Student: How does a binder grip a site where exposed leucines lie among charged side chains? It has to cover the greasy patch while giving nearby polar groups partners in place of water. My target is a helix-turn-helix domain-containing protein from Enterococcus cecorum, and my binder is a nanobody.

Target: MDKKAIGERIRLIRLSKGMTLEEFGKLFNTSKGIISRWENGEGLPRPERLVRLSEISGKSVEYILYGK

Starting design: QVQLQESGGGLVQPGGSLRLSCAASGLFSSIKYAGWFRQAPGKEREFVAMISMSSGITDYADSVKGRFTISRDNGKNTVYLQMDSLKPEDTAVYYCAASTTPDGFVPNPGSDASWGQGTQVTVSS

Predicted complex (target, then binder):
């Protein structure tokens, strides 16, 4: 898995919604620091967070992980 | 500060195509993300497409996926939106936006992001 590409797709999702890191973190009950780590490819969201990302964005988990 | 100018809008028949351009001036080399948003009469501004300037990774709204393509021309400091298979529901003012930081992109006036003034796209039979 390409953590940097995954992080970039998460960042594009947030930016497309016009949200700050803090606002986006609130959708997951988590800190802006954790969102920043995801977006920089420094850690992957856990499976339940990937499902939540998919629900929020309308993008499949497959798209988020693999760009497909 | 980066200034953005959209062009390429117009009137087109359903099923037709248009290509929007967003030309950047000033110290453009600091832009990290660029995208297109649109606003139809009586509706809120909505996301259309976005591109990472460094990685080339793109994202699209579901309503335009497969019909619209965002791209960048590095030599011309220009971002494009190729719009194919246009539908009446695509009628809107299209705005280019760009962000100078990866963390602070906010599509509001007065943010670190820059916005163009908009170009009208009308899809009507």
């Amino acid at each position: 898995m390409d953590k940097k590409a995954i992080g970039e797709r998460i960042r594009l999702i947030r930016l497309s919604k016009g949200m700050t890191l803090e606002e986006f973190g609130k959708l997951f009950n988590t800190s802006k620091g954790i969102i920043s780590r995801w977006e920089n490819g420094e850690g992957l969201p856990r499976p339940e967070r990937l499902v939540r990302l998919s629900e929020i964005s309308g993008k499949s988990v497959e798209y988020i992980l693999y760009g497909k | 500060q980066v200034q953005l100018q959209e062009s390429g809008g117009g009137l087109v028949q359903p099923g037709g195509s248009l290509r929007l351009s967003c030309a950047a001036s000033g110290l453009f080399s600091s832009i990290k993300y660029a995208g297109w948003f649109r606003q139809a009469p009586g509706k809120e501004r909505e996301f259309v497409a976005m591109i990472s300037m460094s990685s080339g990774i793109t994202d699209y709204a579901d309503s335009v996926k497969g019909r619209f393509t965002i791209s960048r021309d590095n030599g011309k400091n220009t971002v494009y939106l190729q719009m194919d298979s246009l539908k009446p529901e695509d009628t809107a003012v299209y705005y280019c936006a760009a962000s100078t930081t990866p963390d602070g992109f906010v599509p509001n006036p007065g943010s670190d992001a820059s916005w163009g003034q908009g170009t009208q796209v009308t899809v009507s039979s």

Tutor: The structures here are modeled, so read every effect on binding as a prediction, not a measurement. Numbering runs sequentially along each chain, not by an antibody scheme. At the start, binder Y33, M50 and F105 together cover target L12 and L15. Binder Y33, S52 and S55 hydrogen-bond to target E8, while binder D59 and D62 pair with target K59.

Student: Is binding lost with S55H/F105G?

Tutor: Yes, predicted binding declines sharply. Binder S55 has a hydrogen bond to target E8 and F105 rests against target L15, but the variant cannot be placed reliably, so its contacts are unknown. Either substitution could be responsible. The starting sequence remains the working design.

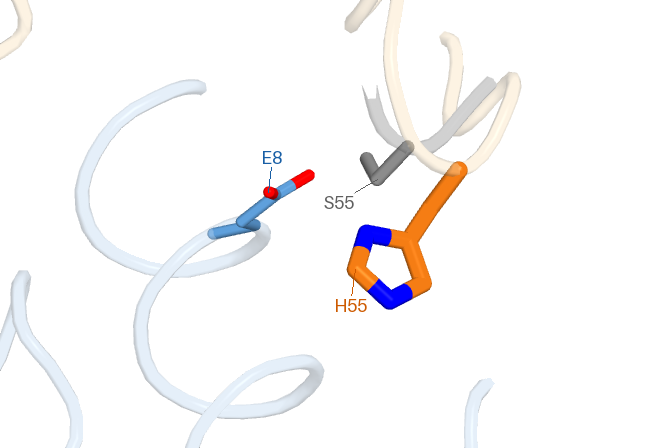
S55H beside target E8, with the old side chain gray, the new one orange and the target's residues blue. The close-ups each come from a single predicted structure, whose polar contacts are dashed; the text goes by what most predictions agree on, which may be fewer bonds.

Student: I only have budget for variants that improve binding. Does S52H/V106S qualify?

Tutor: It doesn't; predicted binding goes far down. H52 still bonds to target E8, but binder S55 no longer does, and binder K65 comes near the like charge of target K59. Binder position 106 only grazes the target either way. The histidine ring may crowd the glutamate's partners, though this step doesn't separate the substitutions.

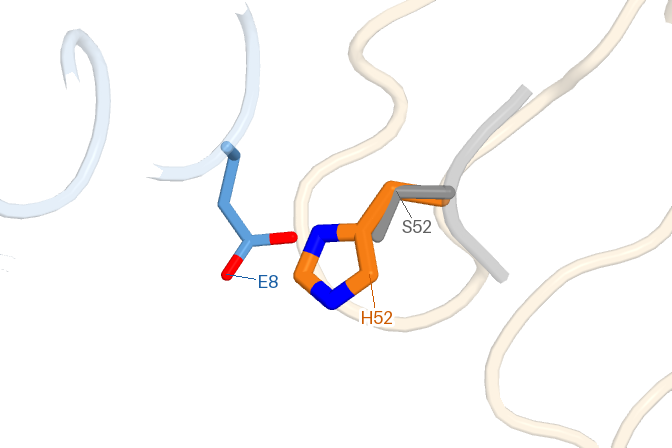
S52H beside target E8.

Student: Is the T58Y variant a stronger binder?

Tutor: No, it is predicted to bind about as well, so T58 stays. Its backbone bonds to target Y63, whereas the tyrosine only brushes target L12 and Y63. Binder D59 also leaves target L12, and binder Y60 loses its backbone bond to target K59. The contacts don't explain why these losses cost so little.

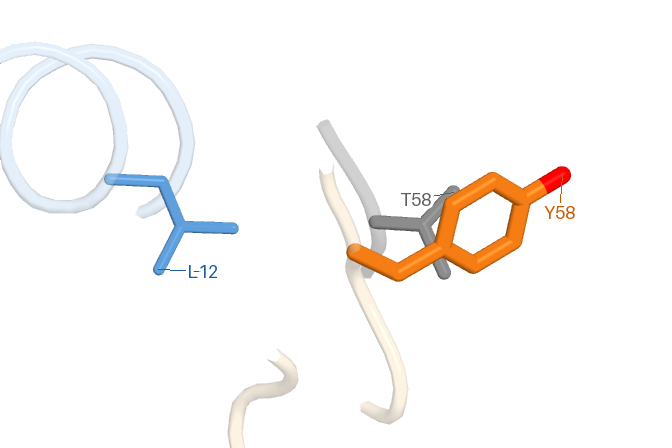
T58Y near target L12.

Student: Does D59S make this a weaker binder?

Tutor: Yes, weaker in the prediction. Serine still lies against target L12, but it cannot replace the aspartate's salt bridge to target K59. A negative charge opposite that lysine appears useful, and D59 stays.

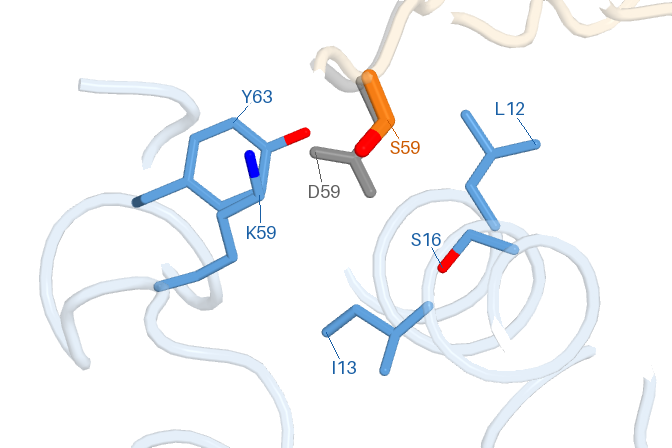
D59S with target L12, I13, S16, K59 and Y63.

Student: Does F105L leave binding intact?

Tutor: Yes, and it improves predicted binding, so it enters the working design. Both side chains sit against target L15, while the contact with target G18 passes from binder P107 to V106. Leucine may fit the target leucine better than a flat ring does, letting this loop, CDR3, settle differently.

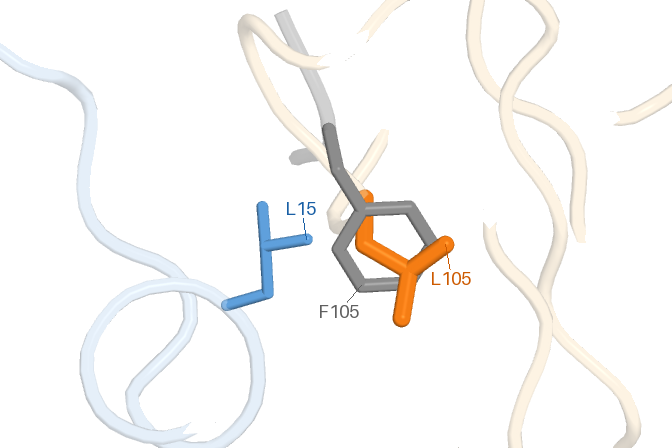
F105L beside target L15.

Student: Is binding lost with P102R/G104E?

Tutor: No, the prediction is a gain, and both join the working design. R102 keeps proline's contact with target R11 and its backbone bond to target R14. It adds a hydrogen bond to target N40, although its charge sits near that of target R11. E104 only skims target L15. Elsewhere, binder M50 reaches target S16, and binder P109 replaces V106 against target G18. This step cannot assign the gain to either substitution.

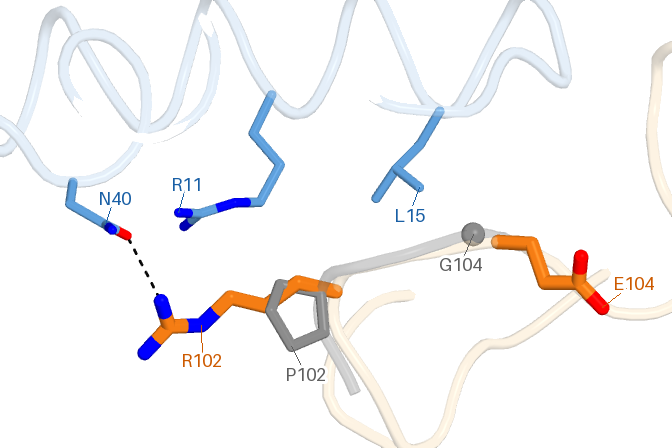
P102R/G104E with target R11, L15 and N40.

Student: Does M50L qualify for a budget reserved for improvements?

Tutor: It qualifies; predicted binding goes up, and L50 is carried forward. This CDR2 position touches target L12, L15 and S16 both before and after, so new partners don't explain the gain. Branched leucine is less flexible than methionine and may fill the same space while giving up less freedom.

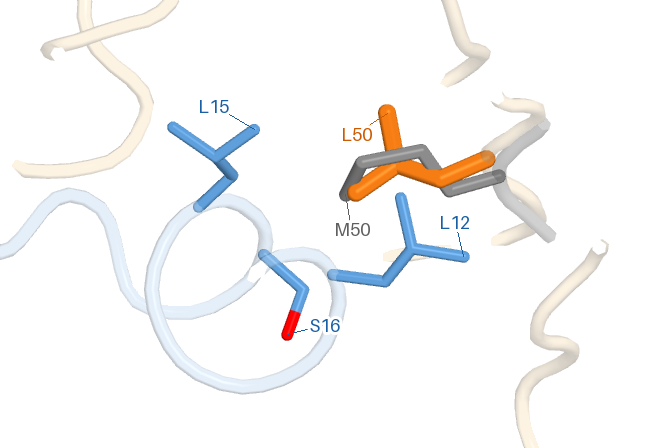
M50L with target L12, L15 and S16.

Student: Is the P107V variant a stronger binder?

Tutor: No, it's predicted to be weaker. Neither residue has a lasting contact with the target, yet binder P109 comes away from target G18. Proline restricts the backbone, so P107 plausibly holds CDR3 in a shape that positions its neighbors. It stays.

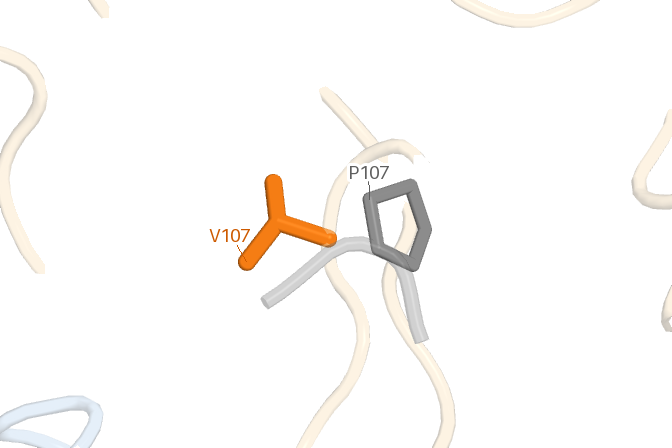
P107V, with no target residue close enough to draw.

Student: Does S52H/G110R weaken binding?

Tutor: Yes, it is predicted to be much weaker. H52 bonds to target E8, but binder S55 loses its bond to that glutamate and binder Y33 no longer lies against it. G110 grazes target G18, whereas R110 finds no stable partner. Both S52H variants disturb S55, which suggests crowding, although losing the flexible glycine could also matter.

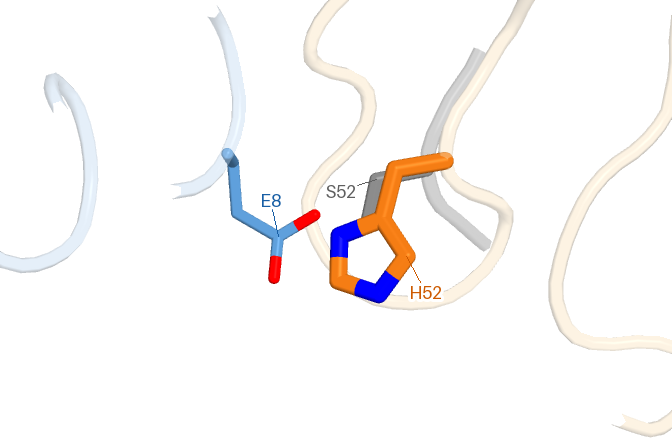
S52H and target E8.

Student: Does going back with L105F leave binding intact?

Tutor: No, it severely impairs predicted binding. Phenylalanine still meets target L15, but binder N108 and P109 both lose contact with target G18. Leucine is now favored in two backgrounds, perhaps because the larger ring shifts the rest of the loop. The working design keeps L105.

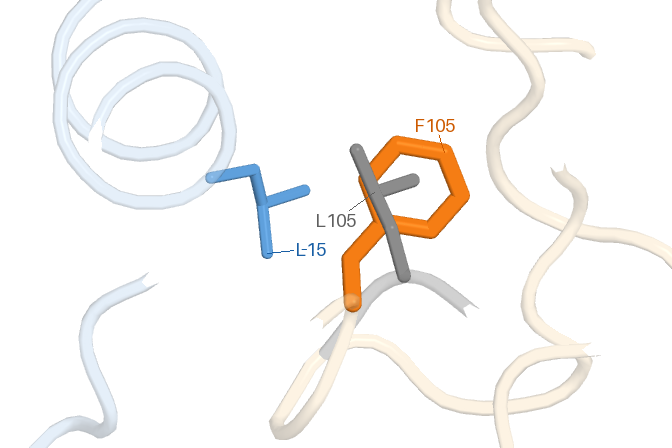
L105F beside target L15.

Student: Is binding lost with E104Y?

Tutor: No, it's predicted to be preserved. Glutamate and tyrosine each make only glancing contact with target L15, which probably explains why such different side chains are interchangeable. With no clear gain, E104 stays.

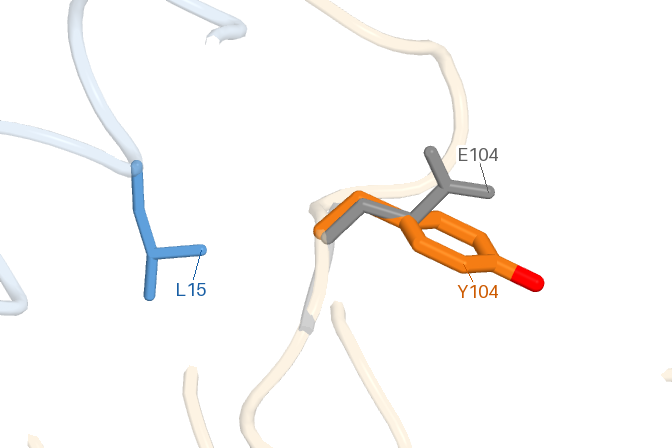
E104Y near target L15.

Student: If I can only afford improvements, does S52N qualify?

Tutor: It doesn't; computed binding drops steeply. Asparagine keeps the bond to target E8, but binder S55 loses its own, and binder I57 lifts off target A5 and E8. Binder E104 also meets target T20 and nears the like charge of target E23. This single substitution suggests that position 52 must be small: like histidine, asparagine makes its own bond at its neighbors' expense.

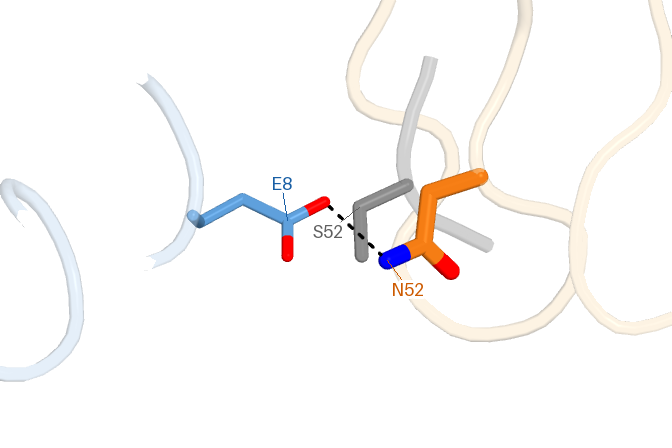
S52N beside target E8.

Student: Is the I57L variant a stronger binder?

Tutor: No, it's predicted to be far weaker. Isoleucine covers target A5 and E8, whereas leucine shifts to target E8 and L12. Binder Y33 stops resting on target E8, and binder T58 loses its backbone bond to target Y63. The two side chains are isomers, so the position of the branch seems to matter.

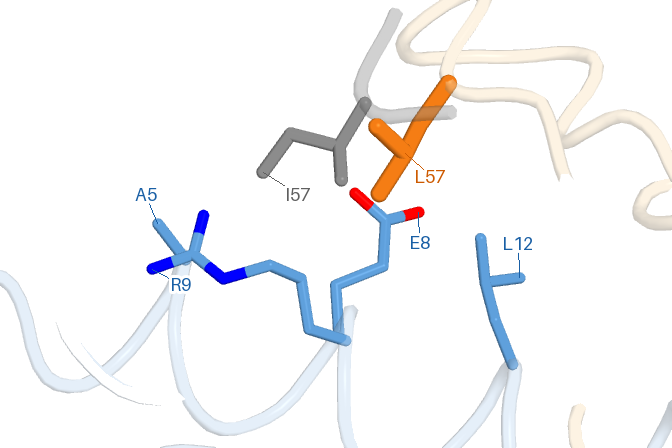
I57L with target A5, E8, R9 and L12.

Student: Does S54T make this a weaker binder?

Tutor: No, predicted binding is about unchanged, and S54 stays. Either residue sits at the fringe of target E8. This part of CDR2 apparently has room for an extra methyl group but gains nothing from it.

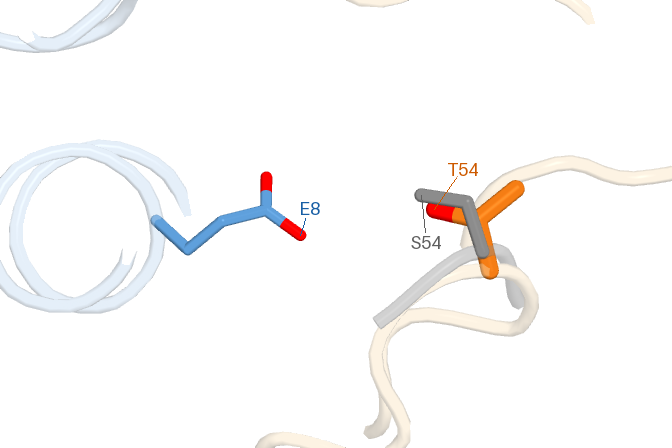
S54T near target E8.

Student: Does L50P leave binding intact?

Tutor: No, it greatly impairs predicted binding. Leucine spans target L12, L15 and S16, while proline reaches only L12. Binder N108 and P109 also leave target G18, though V106 moves onto it. Proline probably leaves the patch partly uncovered and, lacking a backbone NH, may distort its strand.

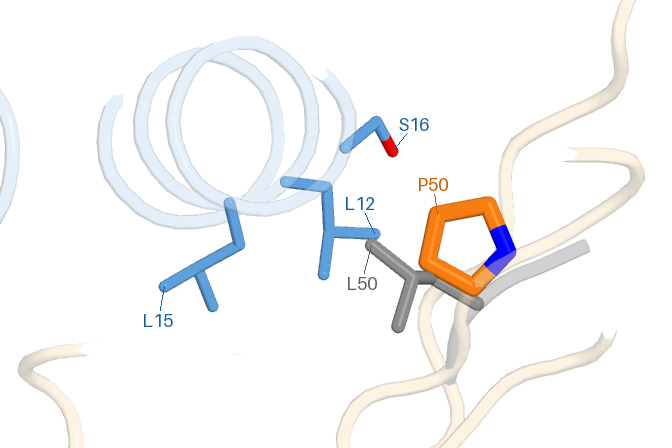
L50P with target L12, L15 and S16.

Student: Is binding lost with R102P/E104Y?

Tutor: No, it's preserved in the prediction, and the working design stands. Proline keeps the contact with target R11 and the backbone bond to target R14, without arginine's like charge. The earlier bond to target N40 is already absent from the working design. Since E104Y alone is also neutral, arginine seems dispensable. The gain from P102R/G104E might reflect replacing glycine, but no step isolates that.

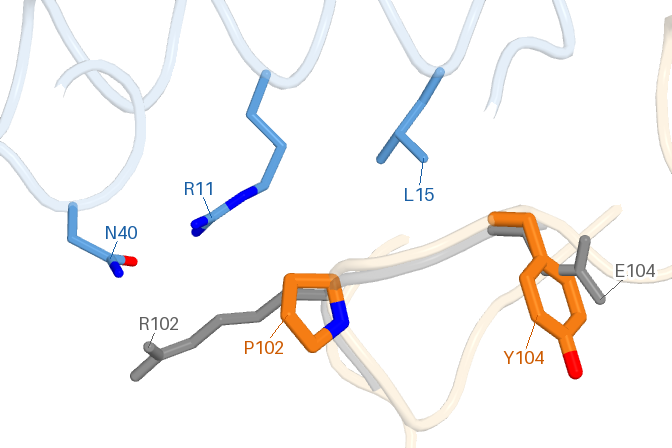
R102P/E104Y with target R11, L15 and N40.

Student: Which design comes out best overall?

Tutor: The one carrying M50L/P102R/G104E/F105L. It is predicted to bind far better than the start, and its interface is modeled with confidence.

Final design: QVQLQESGGGLVQPGGSLRLSCAASGLFSSIKYAGWFRQAPGKEREFVALISMSSGITDYADSVKGRFTISRDNGKNTVYLQMDSLKPEDTAVYYCAASTTRDELVPNPGSDASWGQGTQVTVSS

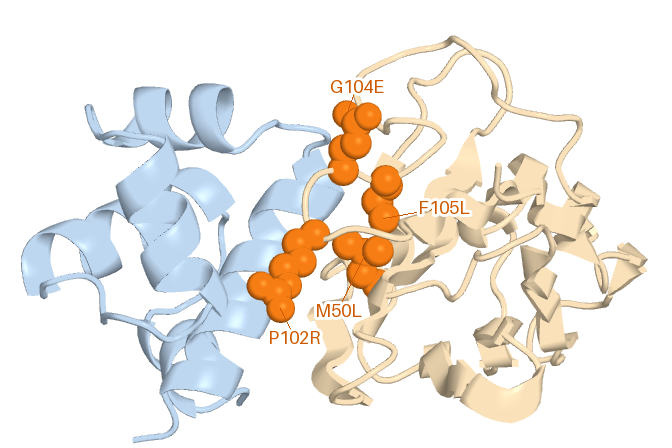
The final complex, with the target pale blue, the binder pale orange and side chains that differ from the start as orange spheres.

Student: So what does this target want from a binder?

Tutor: The predictions favor a closely fitted hydrophobic center: binder L50 over target L12, L15 and S16, and binder L105 against target L15. Binder Y33 joins that patch and bonds to target E8 and R11, while binder F47 meets target S16, though neither is varied here.

Around the center, they favor small serines at binder 52 and 55 sharing target E8, with the clearer evidence for 52. They also favor isoleucine at binder 57 and a negative charge at 59 facing target K59. In CDR3, positions 102 and 103 hold target R14 through backbone hydrogen bonds, and P107 seems to help present the loop to target G18. Binder positions 54, 58, 102 and 104 tolerate some change.

They disfavor larger residues at binder 52, leucine at 57, serine at 59, proline at 50, phenylalanine at 105 and valine at 107. Several of these keep a contact of their own while disturbing others, so judge each substitution by what happens to its neighbors too.